Designing a minibinder against cytidine deaminase

The target is cytidine deaminase from the Bacteroidota/Chlorobiota group.

Target sequence: MNKQLRAEMVRRALDARSTSYSPYSRFRVGACILTDDGTLFSGCNVENSSYGLAICAERNAVFQAAFAGKRRVTAVAVSSDEQGFITPCGACRQVISEFADAKTEIILVNAAGKTRSVRFGKIFPTPPALDKLKKR

Starting binder sequence: YEEYDEDDFWEKYYDNGLVDEFEWWYDDENDRFYVYMYYEDDGKERYYLAIFDDDDVYVYDLN

The two are predicted to dock like this:
Amino acid sequence: MNKQLRAEMVRRALDARSTSYSPYSRFRVGACILTDDGTLFSGCNVENSSYGLAICAERNAVFQAAFAGKRRVTAVAVSSDEQGFITPCGACRQVISEFADAKTEIILVNAAGKTRSVRFGKIFPTPPALDKLKKR
Amino acid sequence: YEEYDEDDFWEKYYDNGLVDEFEWWYDDENDRFYVYMYYEDDGKERYYLAIFDDDDVYVYDLN
Repeated sequence: MNKQLRAEMVRRALDARSTSYSPYSRFRVGACILTDDGTLFSGCNVENSSYGLAICAERNAVFQAAFAGKRRVTAVAVSSDEQGFITPCGACRQVISEFADAKTEIILVNAAGKTRSVRFGKIFPTPPALDKLKKR
Repeated sequence: YEEYDEDDFWEKYYDNGLVDEFEWWYDDENDRFYVYMYYEDDGKERYYLAIFDDDDVYVYDLN
């Protein structure tokens, strides 16, 4: 994946964040996924008054890819209102893992527009190491 | 600095696993792409800045 495609995924994740339906938490999330054929899918978080029914941005985007017949995710960009870099939650991680592998690139975008790329296998599915005590 | 074509940069540093996480940003005003990366080399953590100018990549040692 080249620099232009990385930049495009971030732009799409930021645009998707602005479409968030988050009246309960007021915390916006947008996502963009890349499938192995080069297709992009965007999603935003959609909250519900029954909080267990909320759908995260990453899951929304993966469902659209699956509906379009895609079966392999090679990159995921996630943008949120948080100042730090937030990784996908456990439910979104599990949904992504159905279509991804350890080499899938996770692009994290903070509220300031800074980005960090990390391998999916580094974050998931390895049990948490003590790395959480040494933030980088 | 060391100079690479973009494809050679990604192959050397990322695709073959030397670096498994990095920070980056794109300055669209000046059309510049930046990668801040680090990895352990010979027991020491080493830090580098890569500056992309079109298809050319310039890697600077920050240590």

All structures and binding outcomes here are computed predictions, with no measured affinity behind them.

Design 1. What does Y14E/F22M, in the binder's first helix and second strand, do to the starting design? Result: it comes out far behind in the prediction, with no reliable placement on the target. Y14 originally rests against target E105 and R119, while F22 lies against target S117 and pairs with it through backbone hydrogen bonds. Both rings disappear together, so either loss could be responsible. The starting design remains the best design so far.

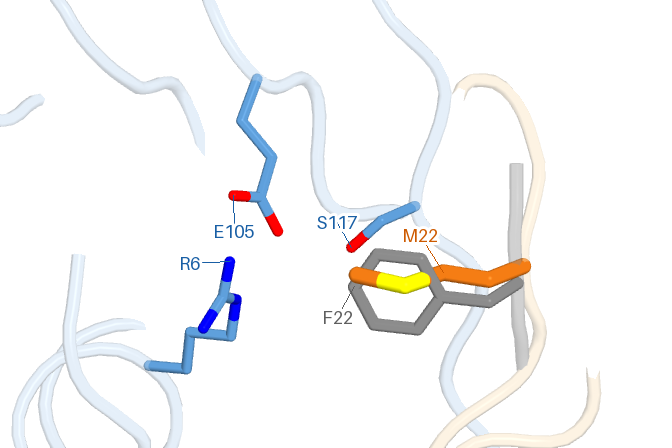
F22M near target R6, E105 and S117, with the old side chain in gray, the new one in orange and target residues in blue. In every panel, a dashed line is a polar contact in that particular model; the text goes by what most predictions agree on, which may be fewer bonds.

Design 2. How does F22D fare by itself? Result: it is predicted to be severely damaging, and the model cannot settle on a bound arrangement. Aspartate has the same backbone atoms for pairing with target S117, so the backbone alone appears insufficient. A short, charged side chain probably cannot replace the ring's packing, and it also favors strands less.

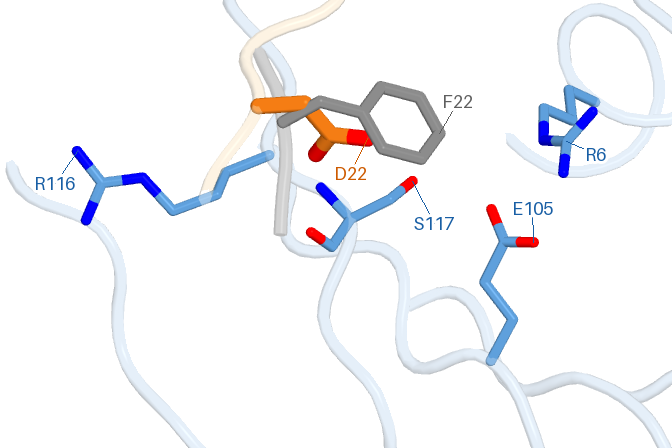
F22D laid onto the earlier design's pose, near target R6, E105, R116 and S117.

Design 3. What about F33E/E45D, in the binder's third and fourth strands? Result: the pair ranks far lower, without a dependable pose. F33 packs against target K3, whereas E45 has no lasting contact, making position 33 the likelier cause. Glutamate could attract the lysine's charged tip but offers less nonpolar surface to its hydrocarbon stem.

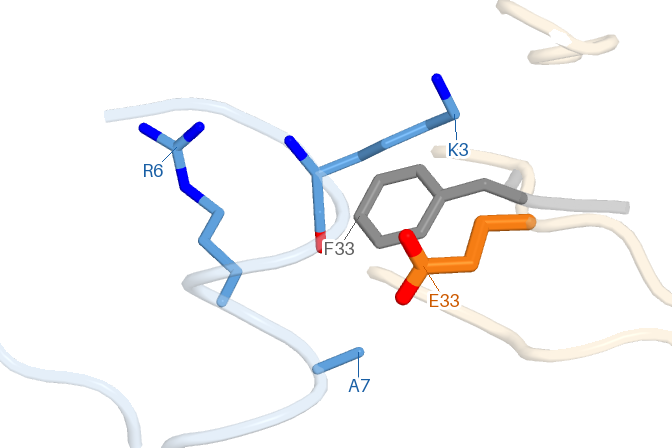
F33E laid onto the earlier design's pose, near target K3, R6 and A7.

Design 4. What happens with F22Y/E45A? Result: this design is far inferior by the score, and its position on the target is uncertain. Tyrosine adds only a hydroxyl to the ring beside target S117, and alanine removes a charge that has no steady partner. The site may accommodate a polar tip poorly, though the two changes cannot be separated.

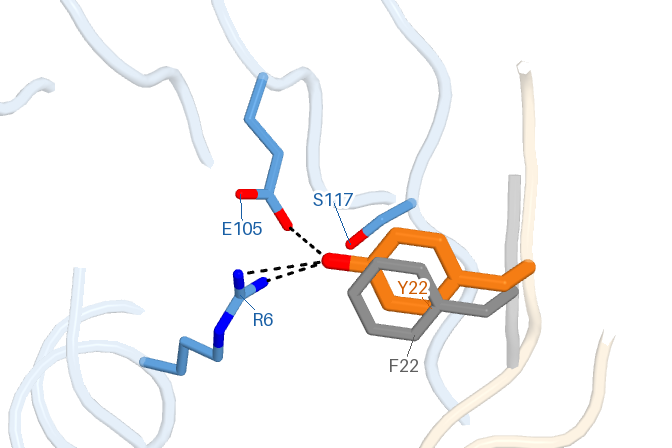
F22Y beside target R6, E105 and S117.

Design 5. How does D15N/F22E/Y26W, spanning the binder's first helix and second strand, compare? Result: it is predicted to impair binding greatly, and no trustworthy complex emerges. D15 and Y26 only graze target R119 and A7, respectively. F22E again puts an acid in place of the ring on target S117, which by analogy with design 2 could account for the result.

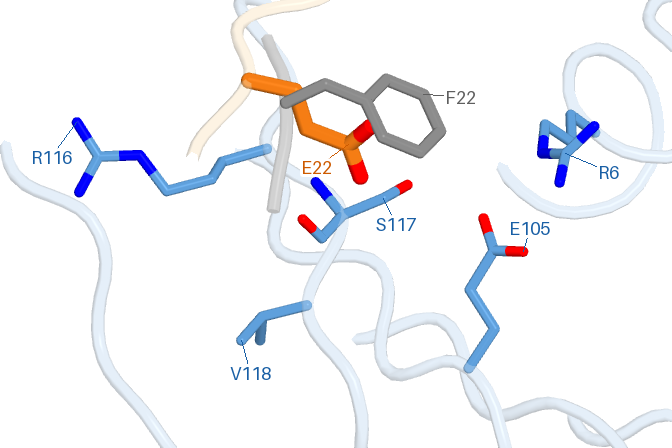
F22E laid onto the earlier design's pose, near target R6, E105, R116, S117 and V118.

Design 6. What follows from Y14K/W24I, also in the first helix and second strand? Result: the design falls far behind in the prediction, with its docking unresolved. Binder W24 spans target R6, A7, V10, I107 and T115, hydrogen-bonds to S117 and pairs with the T115 backbone. Isoleucine is nonpolar but smaller, and its side chain cannot donate a hydrogen bond. Y14K also removes the ring beside target E105 and R119, so both changes may contribute.

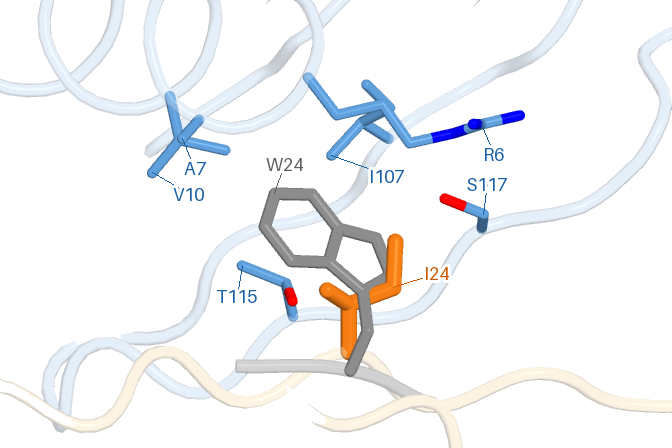
W24I laid onto the earlier design's pose, among target R6, A7, V10, I107, T115 and S117.

Design 7. What is the effect of D15E/L18I/D28E, in the binder's first helix and two loops? Result: it ranks lower. E15 still only brushes target R119, and position 18 stays out of steady contact. The longer E28 reaches a salt bridge with target R11. Binder Y26 and D31 engage target K3, while binder E6 loses its packing on target N2 and K3 and its hydrogen bond to K3. These mixed shifts do not clearly explain the decline.

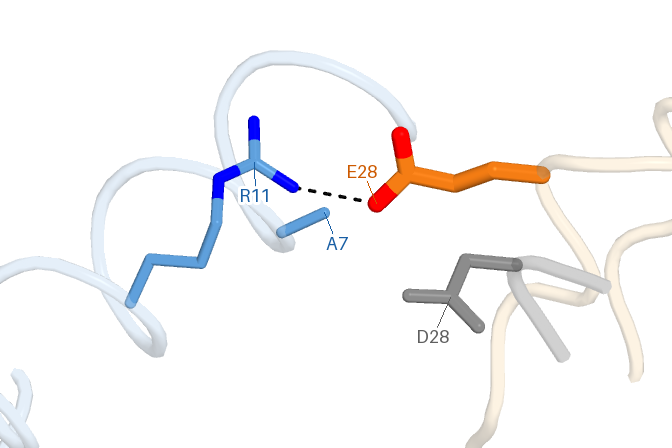
D28E beside target A7 and R11.

Design 8. What does W24N do alone? Result: predicted binding is heavily impaired, and no convincing pose remains. Asparagine can form hydrogen bonds, but it is too small and polar to cover target V10, I107 and their neighbors as tryptophan does. This single change suggests that the broad ring of W24 anchors the binder.

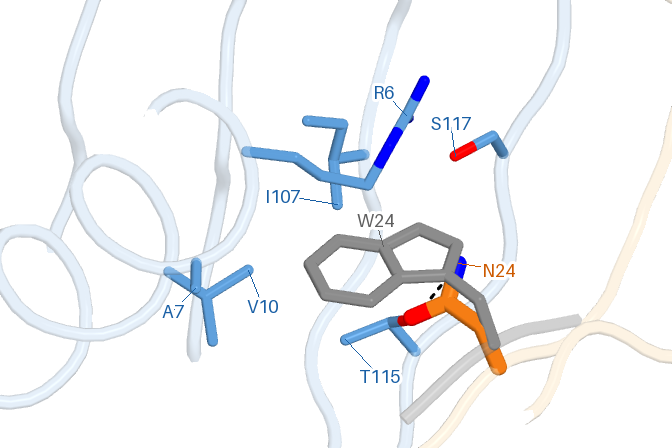
W24N among target R6, A7, V10, I107, T115 and S117.

Design 9. How does D15S/E21D, in the first helix and second strand, perform? Result: it is inferior by the score. S15 remains marginal to target R119. The shorter D21 gives up the packing of E21 on target V118, instead forming salt bridges with target R116 and K122, and binder E6 again loosens its hold on target N2 and K3. Exposed salt bridges compete with water and may not repay lost packing, although neither change is tested alone.

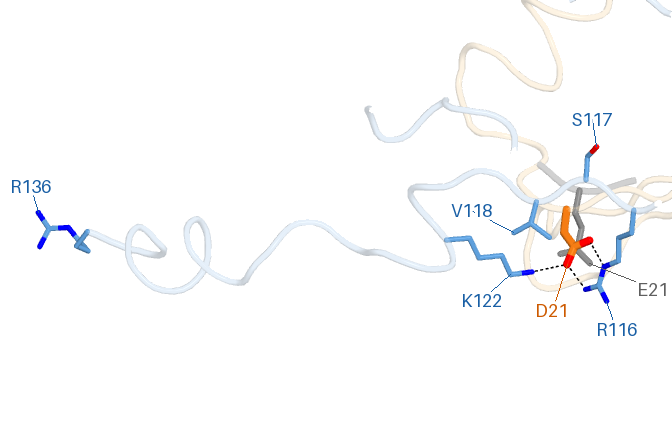
E21D near target R116, S117, V118, K122 and R136.

Design 10. What comes of F33D/F52W, in the third and fourth strands? Result: the prediction puts it far behind, with no secure binding mode. Both binder phenylalanines pack against target K3. Aspartate removes nonpolar surface there, as glutamate does in design 3, while tryptophan adds bulk that may crowd the lysine. Either could matter.

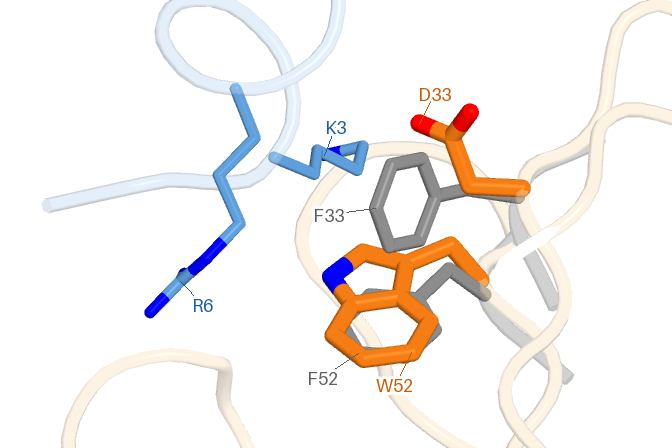
F33D/F52W laid onto the earlier design's pose, near target K3 and R6.

Design 11. And E21K/F33Y, in the second and third strands? Result: it is predicted to be very damaging, leaving the binder's placement in doubt. E21K reverses the charge of a residue that lies on target V118, near the positive R116 and K122, so repulsion is plausible. F33Y adds a hydroxyl to the ring against target K3, and its share of the effect is unknown.

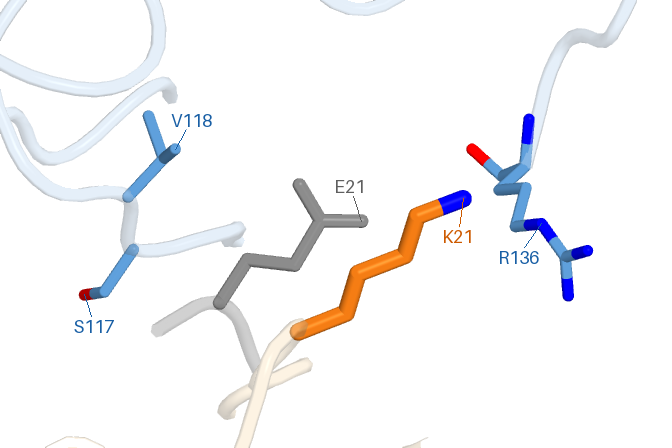
E21K laid onto the earlier design's pose, near target S117, V118 and R136.

Design 12. What does F22Y/E45Q give? Result: it ranks much lower. This time there is a pose to inspect: Y22 keeps its packing and backbone pairing with target S117 and adds hydrogen bonds to target R6 and E105. Q45 has no lasting contact, and binder E6 loses contacts with target N2 and K3. The new hydrogen bonds may not repay the cost of taking the hydroxyl out of water.

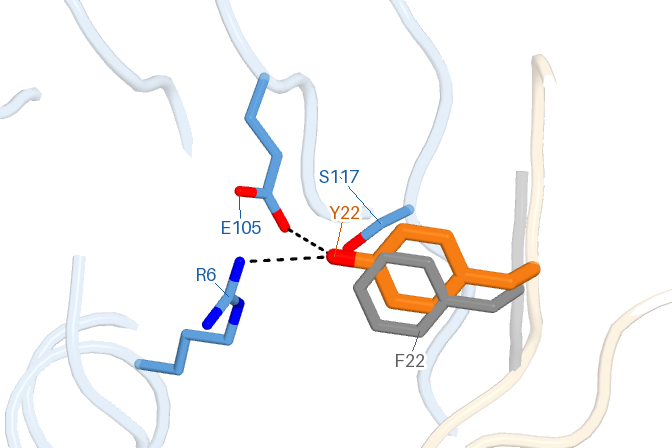
F22Y with target R6, E105 and S117.

Design 13. How does Y1G/E23D, at the binder's N terminus and in its second strand, compare? Result: it comes out ahead in the prediction and becomes the best design so far. Position 1 has no steady contact before or after. The shorter D23 keeps the salt bridge to target R116 without the packing of E23, suggesting that charge matters more than length here. Binder Y14 gains hydrogen bonds to the backbone of target K103 and T104. E6 loses the same contacts as in design 12, so that loss need not be costly. Neither change can be credited alone, and both carry forward.

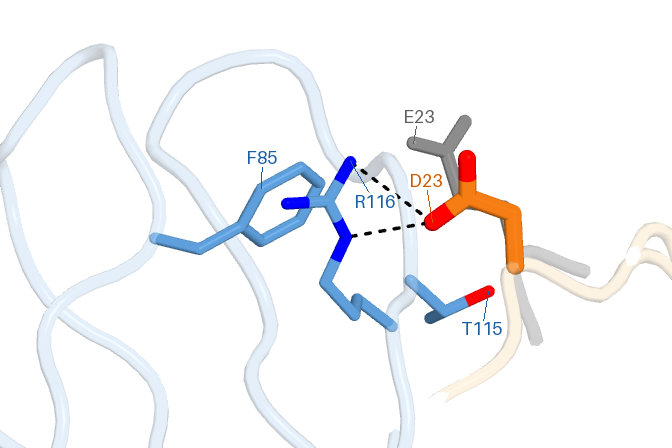
E23D near target F85, T115 and R116.

Design 14. What does F22Y/D31A, in the second and third strands, do to design 13? Result: it is predicted to impair binding sharply. Y22 again hydrogen-bonds to target R6 and E105, while A31 loses the salt bridge that D31 makes with target K3. Binder W10 also stops packing on target R6. F22Y has now fared badly with three different companion changes, which points to the tyrosine without isolating it. Neither change is kept.

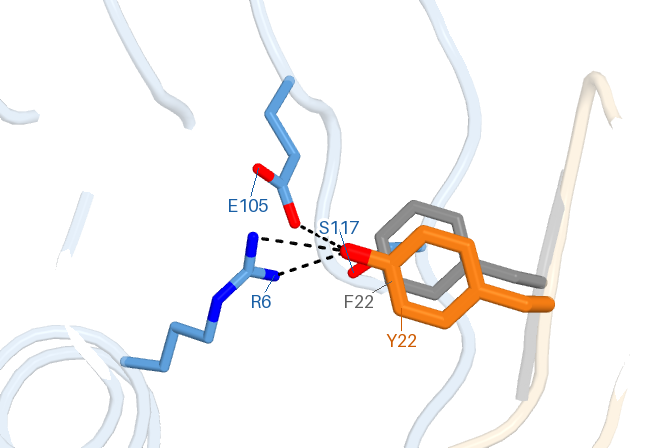
F22Y next to target R6, E105 and S117.

Design 15. What happens when Y14W is made in the first helix of design 13? Result: it is predicted to be advantageous and becomes the best design so far. Tryptophan keeps the packing on target E105 and R119, adds packing on target V118 and hydrogen-bonds to E105, giving up tyrosine's contacts with target K103 and T104. Binder E6 regains its contacts with target N2 and K3, while Y26 and D31 release K3. The larger ring and its NH donor probably suit this partly nonpolar, partly charged patch.

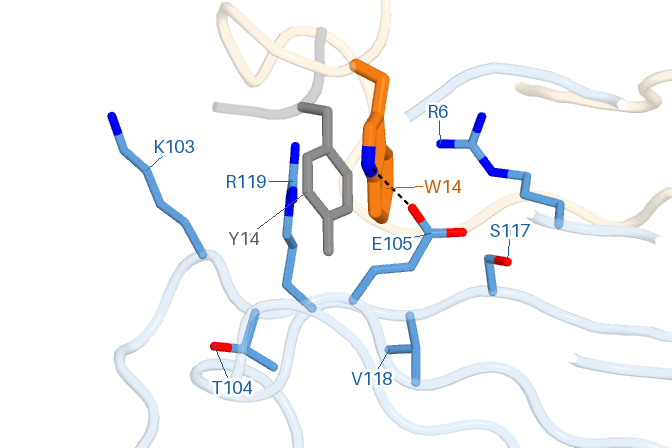
Y14W among target R6, K103, T104, E105, S117, V118 and R119.

Design 16. What does F33M/F52I/D54G, in the third and fourth strands and a loop, do to design 15? Result: it ranks higher, and all three changes are kept. M33 and I52 still pack on target K3, and G54 retains the backbone hydrogen bond to it. Binder Y26 and D31 return to K3, and D31 also hydrogen-bonds to target Q4. Slimmer nonpolar side chains may fit around the lysine better, though no single change is isolated.

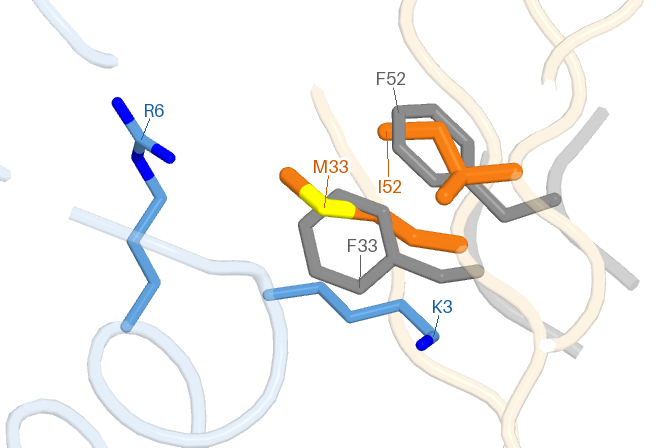
F33M/F52I beside target K3 and R6.

Design 16 is the best overall. It carries Y1G/Y14W/E23D/F33M/F52I/D54G, has a confidently modelled interface and ranks far above the starting design in the prediction.

Final binder sequence: GEEYDEDDFWEKYWDNGLVDEFDWWYDDENDRMYVYMYYEDDGKERYYLAIIDGDDVYVYDLN

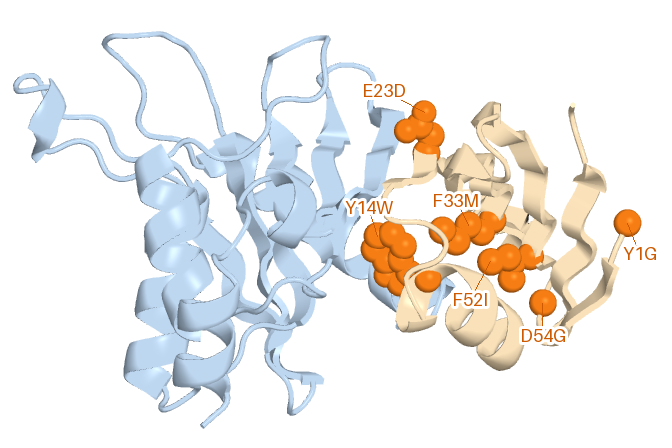
The final complex, with the target in pale blue, the binder in pale orange and side chains that differ from the start as orange spheres.

The predictions favor a binder that pairs its backbone with the target strand from T115 to R119 and packs rings alongside it. Binder position 22 does best with phenylalanine against target S117, position 24 with tryptophan over target R6, V10 and I107, and position 14 with tryptophan against target E105, V118 and R119. Acids at binder positions 20, 21 and 23 complement target R116 and K122, with glutamate at 21 also covering V118.

On the target's first helix, the predictions favor surrounding K3 with packing from binder Y26, M33 and I52 and negative charge from E6 and D31, while W10 rests on target R6. Positions 33 and 52 apparently need not be aromatic.

The changes to avoid are an acid at binder position 22 and a small polar residue at 24. Evidence from combined changes also argues against tyrosine at 22, acids at 33 and lysine at 21. Extra hydrogen bonds or salt bridges do not by themselves ensure better predicted binding.